The target is dUTP diphosphatase.

Target sequence: MTQQAIRGFEVITKYQNEAINLPKRATHHAAGYDIEAAETVVLPSYWRLLITYFLKDMKQWIFQHPMESKSKEAIKVETLMKPTLIPTGLKAYMQEDEYLQIINRSSNPLKRFLSIPNSVGIIDQDYYNNEANEGHIYVQMINFGLNDQTIQKGERIAQGIFTKFLKTDQDTGGEKQRTGGFGSSNSELSGG

Starting minibinder sequence: MSEEQKELNEQEKQIAGGIIDILEDALDDLAEETEEHAKRLDENGTEEEKKKVEEEQLKDAKTMIKVIEATITVHKTLKAIAEEEAQ

Modelled complex:
């Protein structure tokens, strides 16, 4: 009798030649699997972005034609509102009654002032191998530190926990099949 | 396009440019200090040494608040000057 795989991580096609490490638990009793960054990514400091926006806006206003400068638009606010997406190079498979929970590392907020803005990321079972992005897991992050920070390729950025979920007595809403990836349904990729 | 077009005179532009340069320099100096404190915190040290570095990080945060306050004040002041000259 062949053993069937029921839960795990795989490297997506884009990163097959990139030496991506599959997540591992750090200790015998750790609940979470350590998830690494697939690429080196700069996390701009939120506070530096804010100040830099105002300083650049003032310089543009003072030393350029003051008419209709687009630097005064809410574009900067939109930039400040968006977290940085960190690619993991990973996808995850699991049983139909499970999801993958993406959670911050304890040291990120305490030592580095890094936040995962959606709190807990939820990777649905049917996200795996979706047509849009192959089920690629991203980690969303905002840097509330005072300086820009660089996440190195291979650096641990989050942890994942496979979790079972329960349904209500009259669960009539789960009849659709997933037909797309990120942004095509109410079940979105989350930065865990 | 809710904001009227306002303009500073040349002397005011030079003064404003100088002030903005000072704020940019302060932000860069703060980045260097913050990076140094992060390195020291990442080193193997006693809990007392880590607490001292964390106190310096708090001072860095207070400095960032001052830079933010100054930046906002300069922005508002320059706008007010330009509005007065347009009248």
């Amino acid at each position: 009798m062949t053993q069937q795989a029921i839960r795990g991580f795989e490297v997506i096609t884009k990163y097959q030649n990139e030496a991506i490490n599959l997540p591992k638990r750090a200790t015998h009793h750790a609940a979470g699997y350590d998830i690494e960054a697939a690429e080196t990514v700069v996390l701009p400091s939120y506070w530096r972005l804010l100040i830099t926006y105002f300083l650049k806006d003032m310089k543009q206003w003072i030393f350029q034609h003051p008419m209709e400068s687009k630097s005064k638009e809410a574009i900067k606010v939109e930039t400040l509102m968006k977290p940085t997406l960190i690619p993991t190079g990973l996808k995850a498979y699991m049983q139909e009654d499970e999801y993958l929970q993406i959670i911050n590392r304890s040291s990120n907020p305490l030592k580095r002032f890094l936040s995962i803005p959606n709190s807990v990321g939820i990777i649905d079972q049917d996200y795996y191998n979706n047509e849009a992005n192959e089920g690629h897991i991203y980690v969303q992050m905002i840097n509330f530190g005072l300086n820009d920070q660089t996440i190195q390729k291979g650096e641990r950025i989050a942890q994942g926990i496979f979790t079972k979920f329960l349904k209500t007595d009259q669960d009539t809403g789960g009849e659709k099949q997933r037909t797309g990836g990120f942004g095509s349904s109410n079940s979105e990729l989350s930065g865990g | 396009m809710s904001e009227e077009q306002k303009e500073l005179n040349e002397q005011e532009k030079q003064i404003a440019g100088g002030i903005i340069d000072i704020l940019e320099d302060a932000l860069d100096d703060l980045a260097e200090e913050t990076e140094e404190h992060a390195k020291r915190l990442d080193e193997n040290g006693t809990e007392e040494e880590k607490k001292k570095v964390e106190e310096e990080q708090l001072k860095d945060a207070k400095t960032m608040i001052k830079v933010i306050e100054a930046t906002i004040t300069v922005h508002k002041t320059l706008k007010a000057i330009a509005e007065e000259e347009a009248q």

All structures and binding outcomes here are computational predictions, and none has been measured.

## Design 1: E3→D, L27→F, V67→I, K79→N

In the starting binder, L27 lies against target R48 and I51, V67 against I51, and K79 against target W61, while E3 has no steady partner. Here these four swaps are examined, and predicted binding is diminished by them. The starting design remains the current lead.

F27 keeps both neighbours but loses a backbone hydrogen bond to R48, I67 only grazes I51, and N79 leaves W61. Larger hydrophobic side chains may fit poorly around I51, though no swap is isolated.

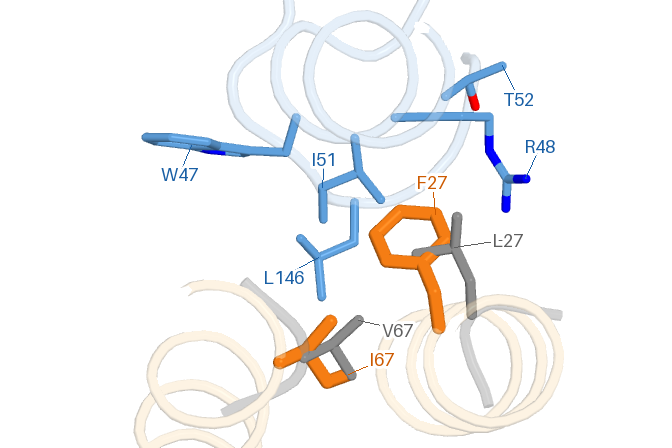
Binder swaps L27→F and V67→I near target R48 and I51, with old side chains gray, new ones orange and target residues blue. In every panel, a dashed line is a polar contact in that particular model; the text follows the consensus of the predictions, so the two can differ.

## Design 2: I68→M, I72→F

On the binder's second helix, I68 touches target I51, and I72 makes no lasting contact. Predicted binding after these swaps is better than that of the current lead, so both are carried forward.

M68 reaches target W47 as well as I51, and F72 meets target L50 and F54. A flexible methionine and a broad aromatic ring probably cover this hydrophobic helix face more fully than isoleucines can, though their shares cannot be separated.

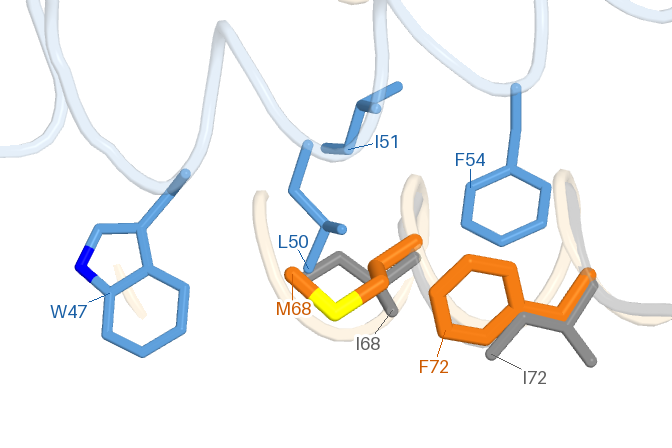
Binder swaps I68→M and I72→F beside target W47, L50, I51 and F54.

## Design 3: A31→V, F72→L

Binder A31 hydrogen-bonds through its backbone to target N147, and F72 covers target L50 and F54. Judged against the current lead, this variant's modelled hold is looser, and it is set aside.

L72 retains only F54. V31 leans on target R48, which loses its salt bridge to binder D28. Either removing the ring or crowding the arginine could explain the loss.

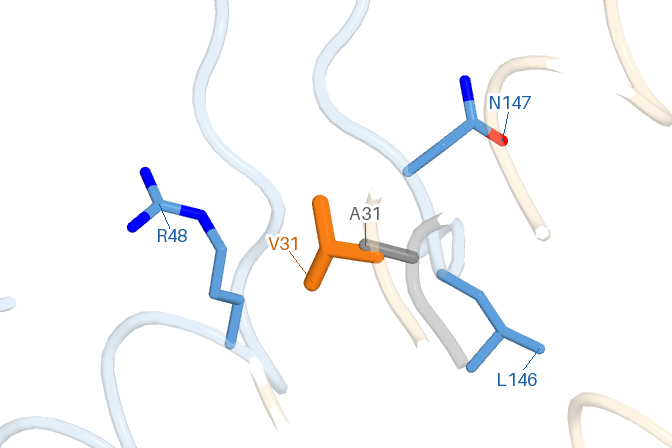
Binder swap A31→V with target R48, L146 and N147.

## Design 4: Q57→D

Here a single swap is examined at binder Q57, which only brushes target L146. Predicted binding is enhanced by it, and D57 joins the current lead.

The backbone of D57 hydrogen-bonds to target N147. Farther away, binder I20 and E24 meet target L55 and binder D21 pairs with target K59, while the D28 salt bridge to target R48 disappears. Since the bond to N147 does not use the carboxylate, the benefit may come from how the whole binder settles.

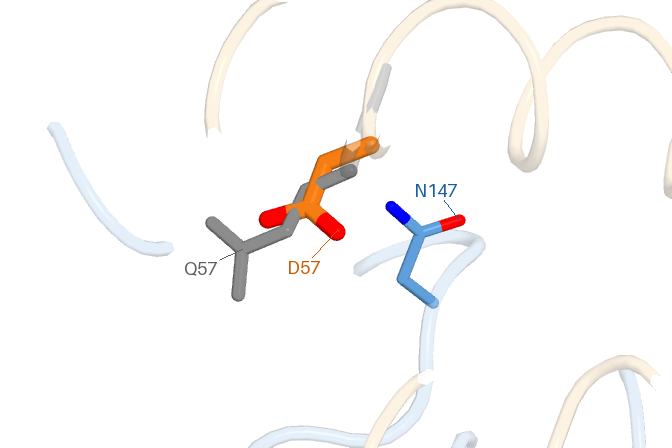
Binder swap Q57→D near target N147, with the old binder laid onto the new pose.

## Design 5: E24→S

Binder E24, on the first helix, rests on target L55 and forms a salt bridge with K59. Computed binding after the swap is worse than that of the current lead, which stays as it is.

S24 scarcely reaches L55, and the pose shifts: hydrogen bonds form from the first helix to target N147, D148 and T150, while the one from binder D57 is lost. Short, neutral serine probably gives up an anchor that nothing in this design adequately replaces.

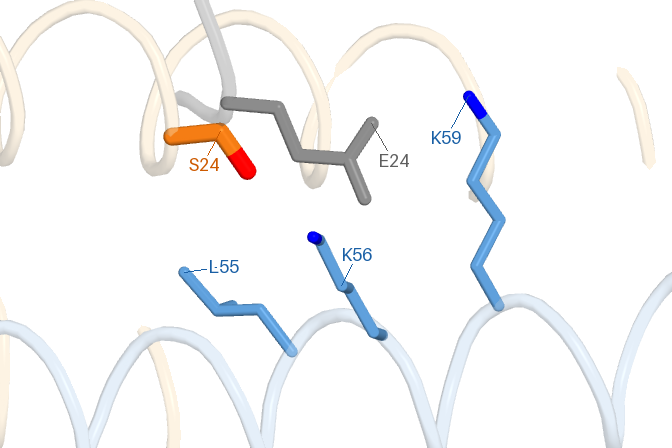
Binder swap E24→S beside target L55, K56 and K59.

## Design 6: E24→S, H37→Q, D60→N, T71→S

Binder E24 again starts against target L55 and K59. H37 has no steady partner, D60 skims target N147, and T71 contacts target I51, F54 and L55. Judged against the current lead, this variant's predicted hold is firmer, and all four swaps are kept.

S71 retains F54 and L55, while S24, Q37 and N60 touch little or nothing. The gains lie elsewhere: binder T34 meets target V42, the L41 backbone bonds to target Q152, and binder D42 bonds to target T40. The accompanying swaps may let this end of the first helix seat more closely, offsetting the lost salt bridge. A swap that loses alone can thus belong to a winning combination.

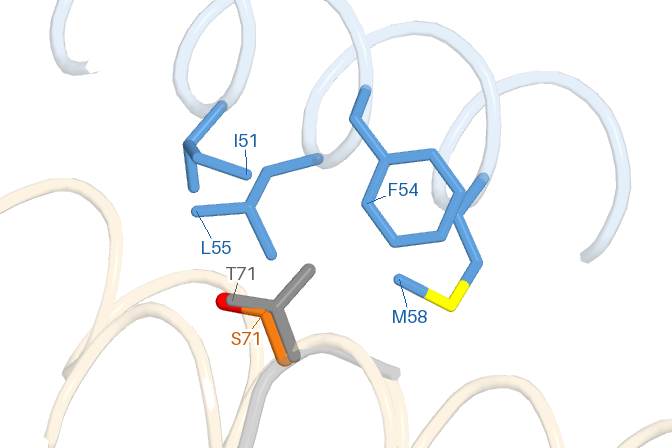
Binder swap T71→S among target I51, F54, L55 and M58.

## Design 7: E7→I, D57→S, M64→W, V74→F

Binder E7 has no stable contact, D57 bonds to target N147, M64 nestles among target W47, R48, I51 and L146, and V74 touches target M58. When these swaps are examined together, predicted binding is greatly diminished. None is kept.

W64 keeps the same neighbours and bonds to the L146 backbone, S57 bonds to the backbone of target D148, and F74 hardly meets M58. The contacts do not explain so large a drop, though rigid tryptophan may fit badly where methionine could bend.

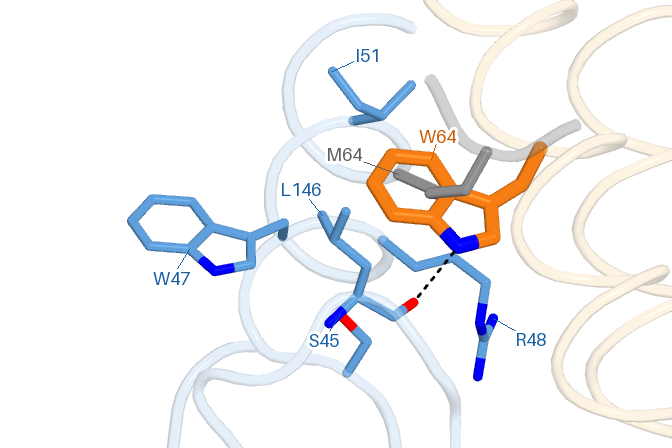
Binder swap M64→W among target W47, R48, I51 and L146.

## Design 8: E48→A, V74→L

Binder E48 makes no lasting contact, and V74 sits against target M58. Expected binding after these swaps is on par with that of the current lead, so neither is adopted.

A48 is likewise unengaged, and L74 still meets M58. Position 74 seems to accept either aliphatic residue, with leucine's extra carbon finding no new partner.

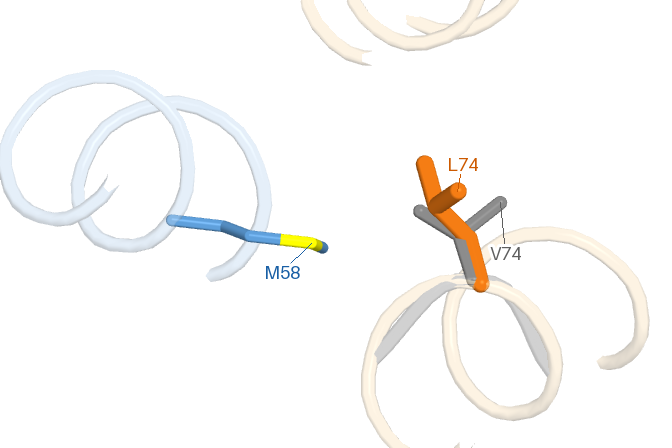
Binder swap V74→L next to target M58.

## Design 9: E7→D, I20→Q, L27→F, A61→S

Binder I20 contacts target L55, M58 and K59, and L27 contacts target R48, I51 and T52. Binder A61 touches target L146 and bonds to N147, while E7 is unengaged. Judged against the current lead, this variant's computed hold is far looser, and it is dropped.

No reliable pose emerges, so new contacts cannot be read. Polar glutamine plausibly suits the greasy L55 and M58 poorly. L27→F also appeared in the weaker design 1, but neither design isolates it.

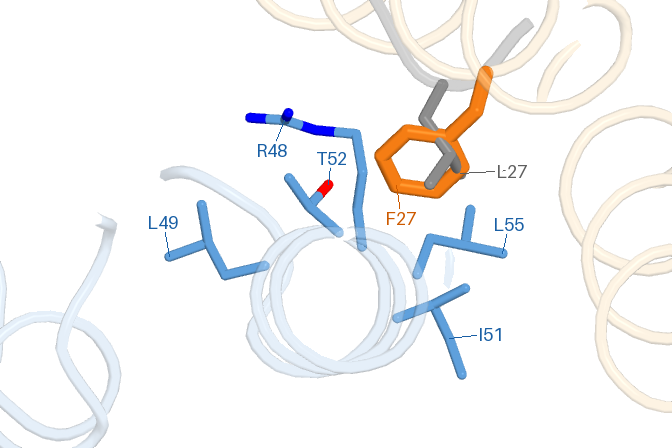
Binder swap L27→F near target R48, I51 and T52, with the variant laid onto the earlier design's pose.

## Design 10: V74→L, H75→Y

Binder V74 touches target M58, and H75 spans target F54 and M58. Here both neighbours are swapped, and predicted binding is essentially unaffected. The current lead stands.

L74 and Y75 keep the same partners. Tyrosine probably offers much the same flat surface as histidine, and its hydroxyl makes no hydrogen bond to the target.

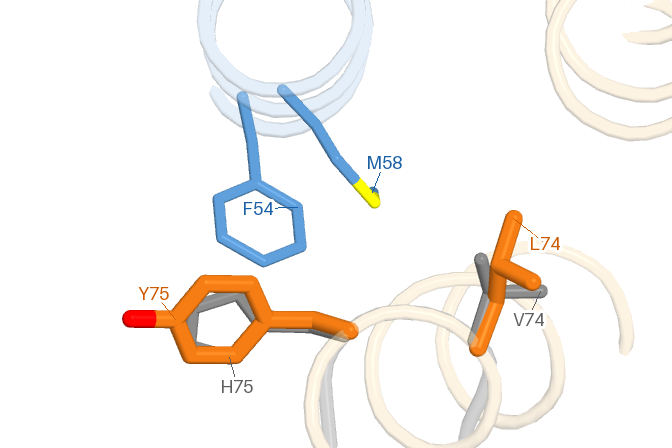
Binder swaps H75→Y and V74→L beside target F54 and M58.

## Design 11: A61→G, H75→Y

Binder A61 rests on target L146 with its backbone bonded to N147, and H75 lies across target F54 and M58. Modelled binding after these swaps is on par with that of the current lead, which is retained.

G61 gives up L146 but keeps the hydrogen bond, and Y75 again keeps histidine's partners. The alanine methyl appears dispensable, perhaps because the backbone does the more useful work here.

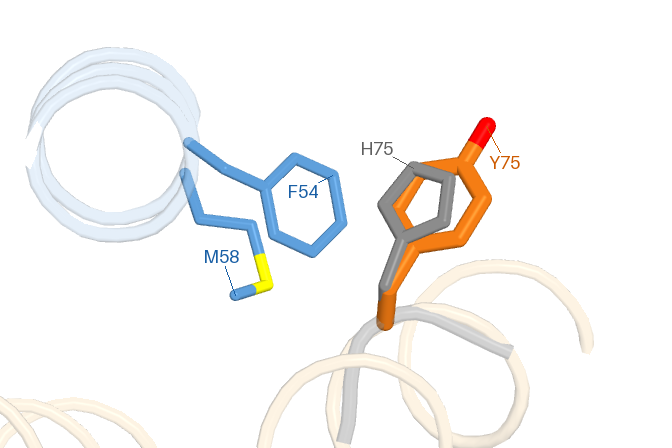
Binder swap H75→Y with target F54 and M58.

## Design 12: K13→M, G17→P, I20→V, L30→M

Along the binder's first helix, K13 lies against target I62 and F63, which G17 grazes. I20 contacts target L55, M58 and K59, and L30 skims target R48. Judged against the current lead, this variant's predicted hold is looser, so the swaps are discarded.

M13 moves to target W61, P17 meets I62 and F63, V20 loses M58, and M30 has no steady partner. The hydrogen bonds from binder L41 and D57 also vanish. Proline, lacking an amide hydrogen, may distort the helix, and valine may be too short to reach M58.

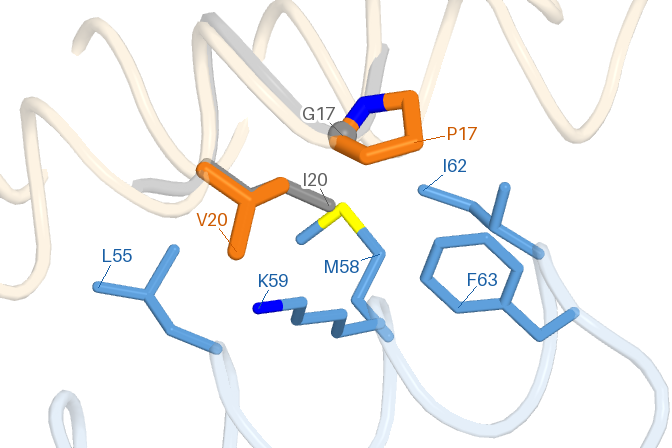
Binder swaps I20→V and G17→P near target L55, M58, K59, I62 and F63.

## Design 13: S24→L, E35→K, V74→L, H75→F

Binder S24 and E35 lightly touch target L55 and V42, respectively. V74 and H75 share target M58, with H75 also on F54. Examined together, these swaps leave expected binding about the same, and none is carried forward.

L24 now contacts target T52, L55 and K56, while the other positions keep their partners. The added contact brings no net gain, for reasons the structure does not make clear.

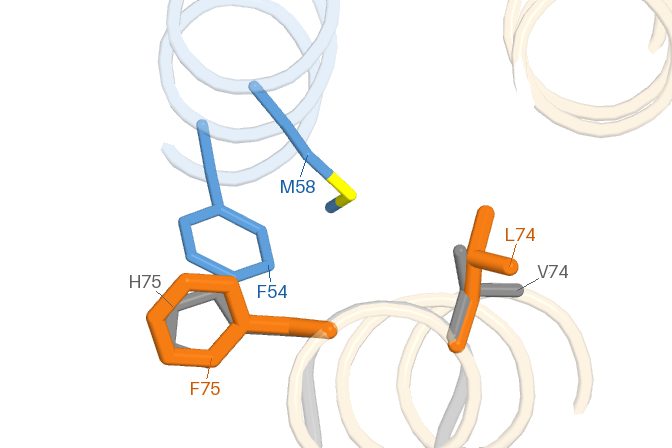
Binder swaps H75→F and V74→L against target F54 and M58.

## Design 14: L23→F, L41→E, A61→V, F72→V

Binder L23 touches target L55, and L41 lies on target T150 and Q152. Binder A61 adjoins target L146 and N147, and F72 covers target I51 and F54. Predicted binding after these swaps is far worse than that of the current lead, which is unchanged.

The variant cannot be placed with confidence, so any explanation is tentative. Valine may be too small to replace the ring at 72 and too bulky at 61, while the charge at 41 or the ring at 23 could also contribute.

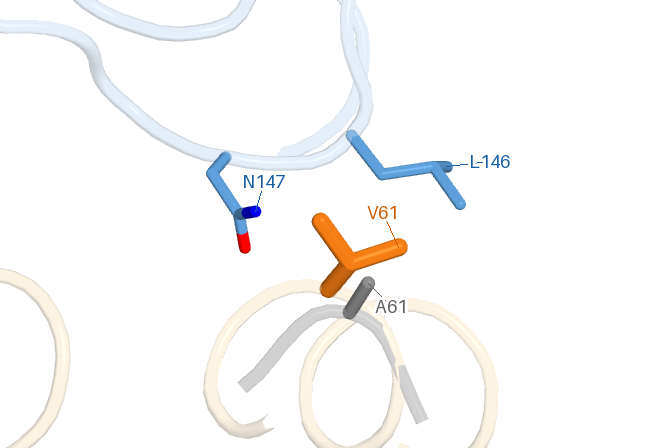
Binder swap A61→V near target L146 and N147, with the variant laid onto the earlier design's pose.

## Design 15: E35→A, I65→T

Binder E35 brushes target V42, and I65 sits against target L146. Judged against the current lead, this variant's modelled hold is neither firmer nor looser, and it is not adopted.

A35 still brushes V42, while T65 only just reaches L146. That contact seems peripheral, possibly because binder A61 and M64 also cover L146.

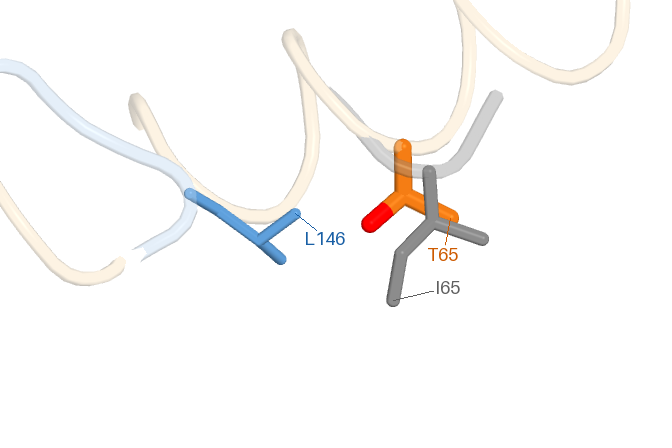
Binder swap I65→T beside target L146.

## Design 16: L27→K

Here a lone swap is examined at binder L27, which sits among target R48, I51 and T52. Predicted binding is diminished by it, so leucine stays.

K27 gains a hydrogen bond to T52 but loses I51. Farther along, binder T34 leaves target V42 and Q149, and L41 loses its bond to target Q152. The new bond probably cannot repay the lost hydrophobic contact and the cost of a positive charge beside arginine.

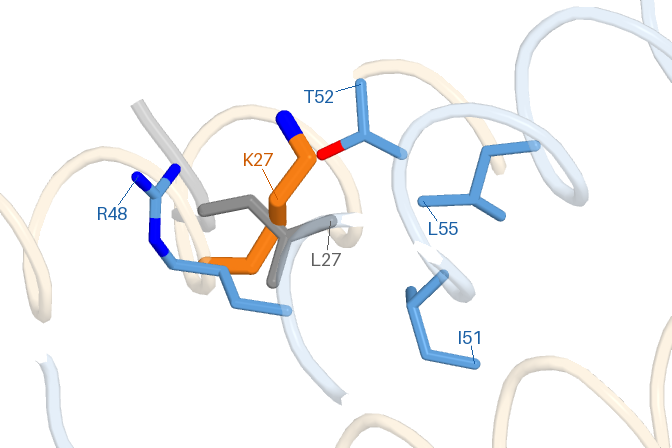
Binder swap L27→K among target R48, I51, T52 and L55.

## What the predictions favor

Design 6 is the best overall, with a confidently modelled interface and predicted binding far better than that of the start. It carries I68→M, I72→F, Q57→D, E24→S, H37→Q, D60→N and T71→S.

Final sequence: MSEEQKELNEQEKQIAGGIIDILSDALDDLAEETEEQAKRLDENGTEEEKKKVEEEDLKNAKTMIKVMEASFTVHKTLKAIAEEEAQ

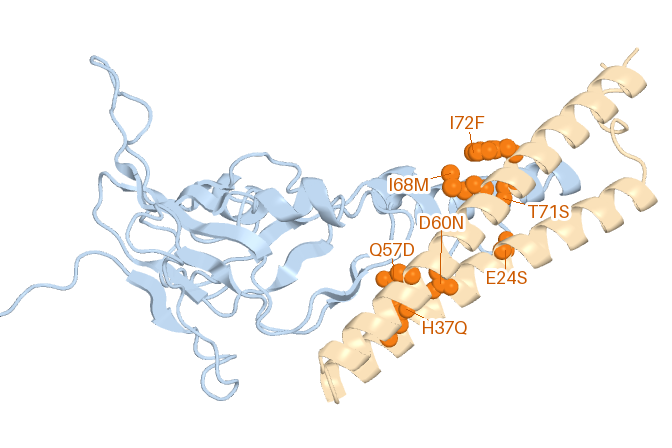
The whole final complex, with the target pale blue, the binder pale orange and side chains that differ from the start as orange spheres.

The predictions favor a largely hydrophobic binder face along the target helix from W47 to F63. It uses aliphatic residues at binder positions 20, 23, 27 and 78, flexible methionines at 64 and 68, and phenylalanine at 72, with an acid at 21 to meet target K59. Binder position 74 accepts valine or leucine, and 75 accepts histidine, tyrosine or phenylalanine.

Around target L146 to Q152, they favor a close approach with backbone hydrogen bonds from binder positions 41, 57 and 61, supported by T34 and by D42 bonding to target T40. Aspartate at 57 is the only swap predicted to help on its own, and alanine or glycine suits 61.

They disfavor lysine at binder position 27 and shortening E24 to serine without other changes. With less certainty, because these swaps came in groups, they also disfavor bulky rings at 27 and 64, proline at 17, a polar or shorter residue at 20, anything larger than alanine at 61, and loss of the ring at 72.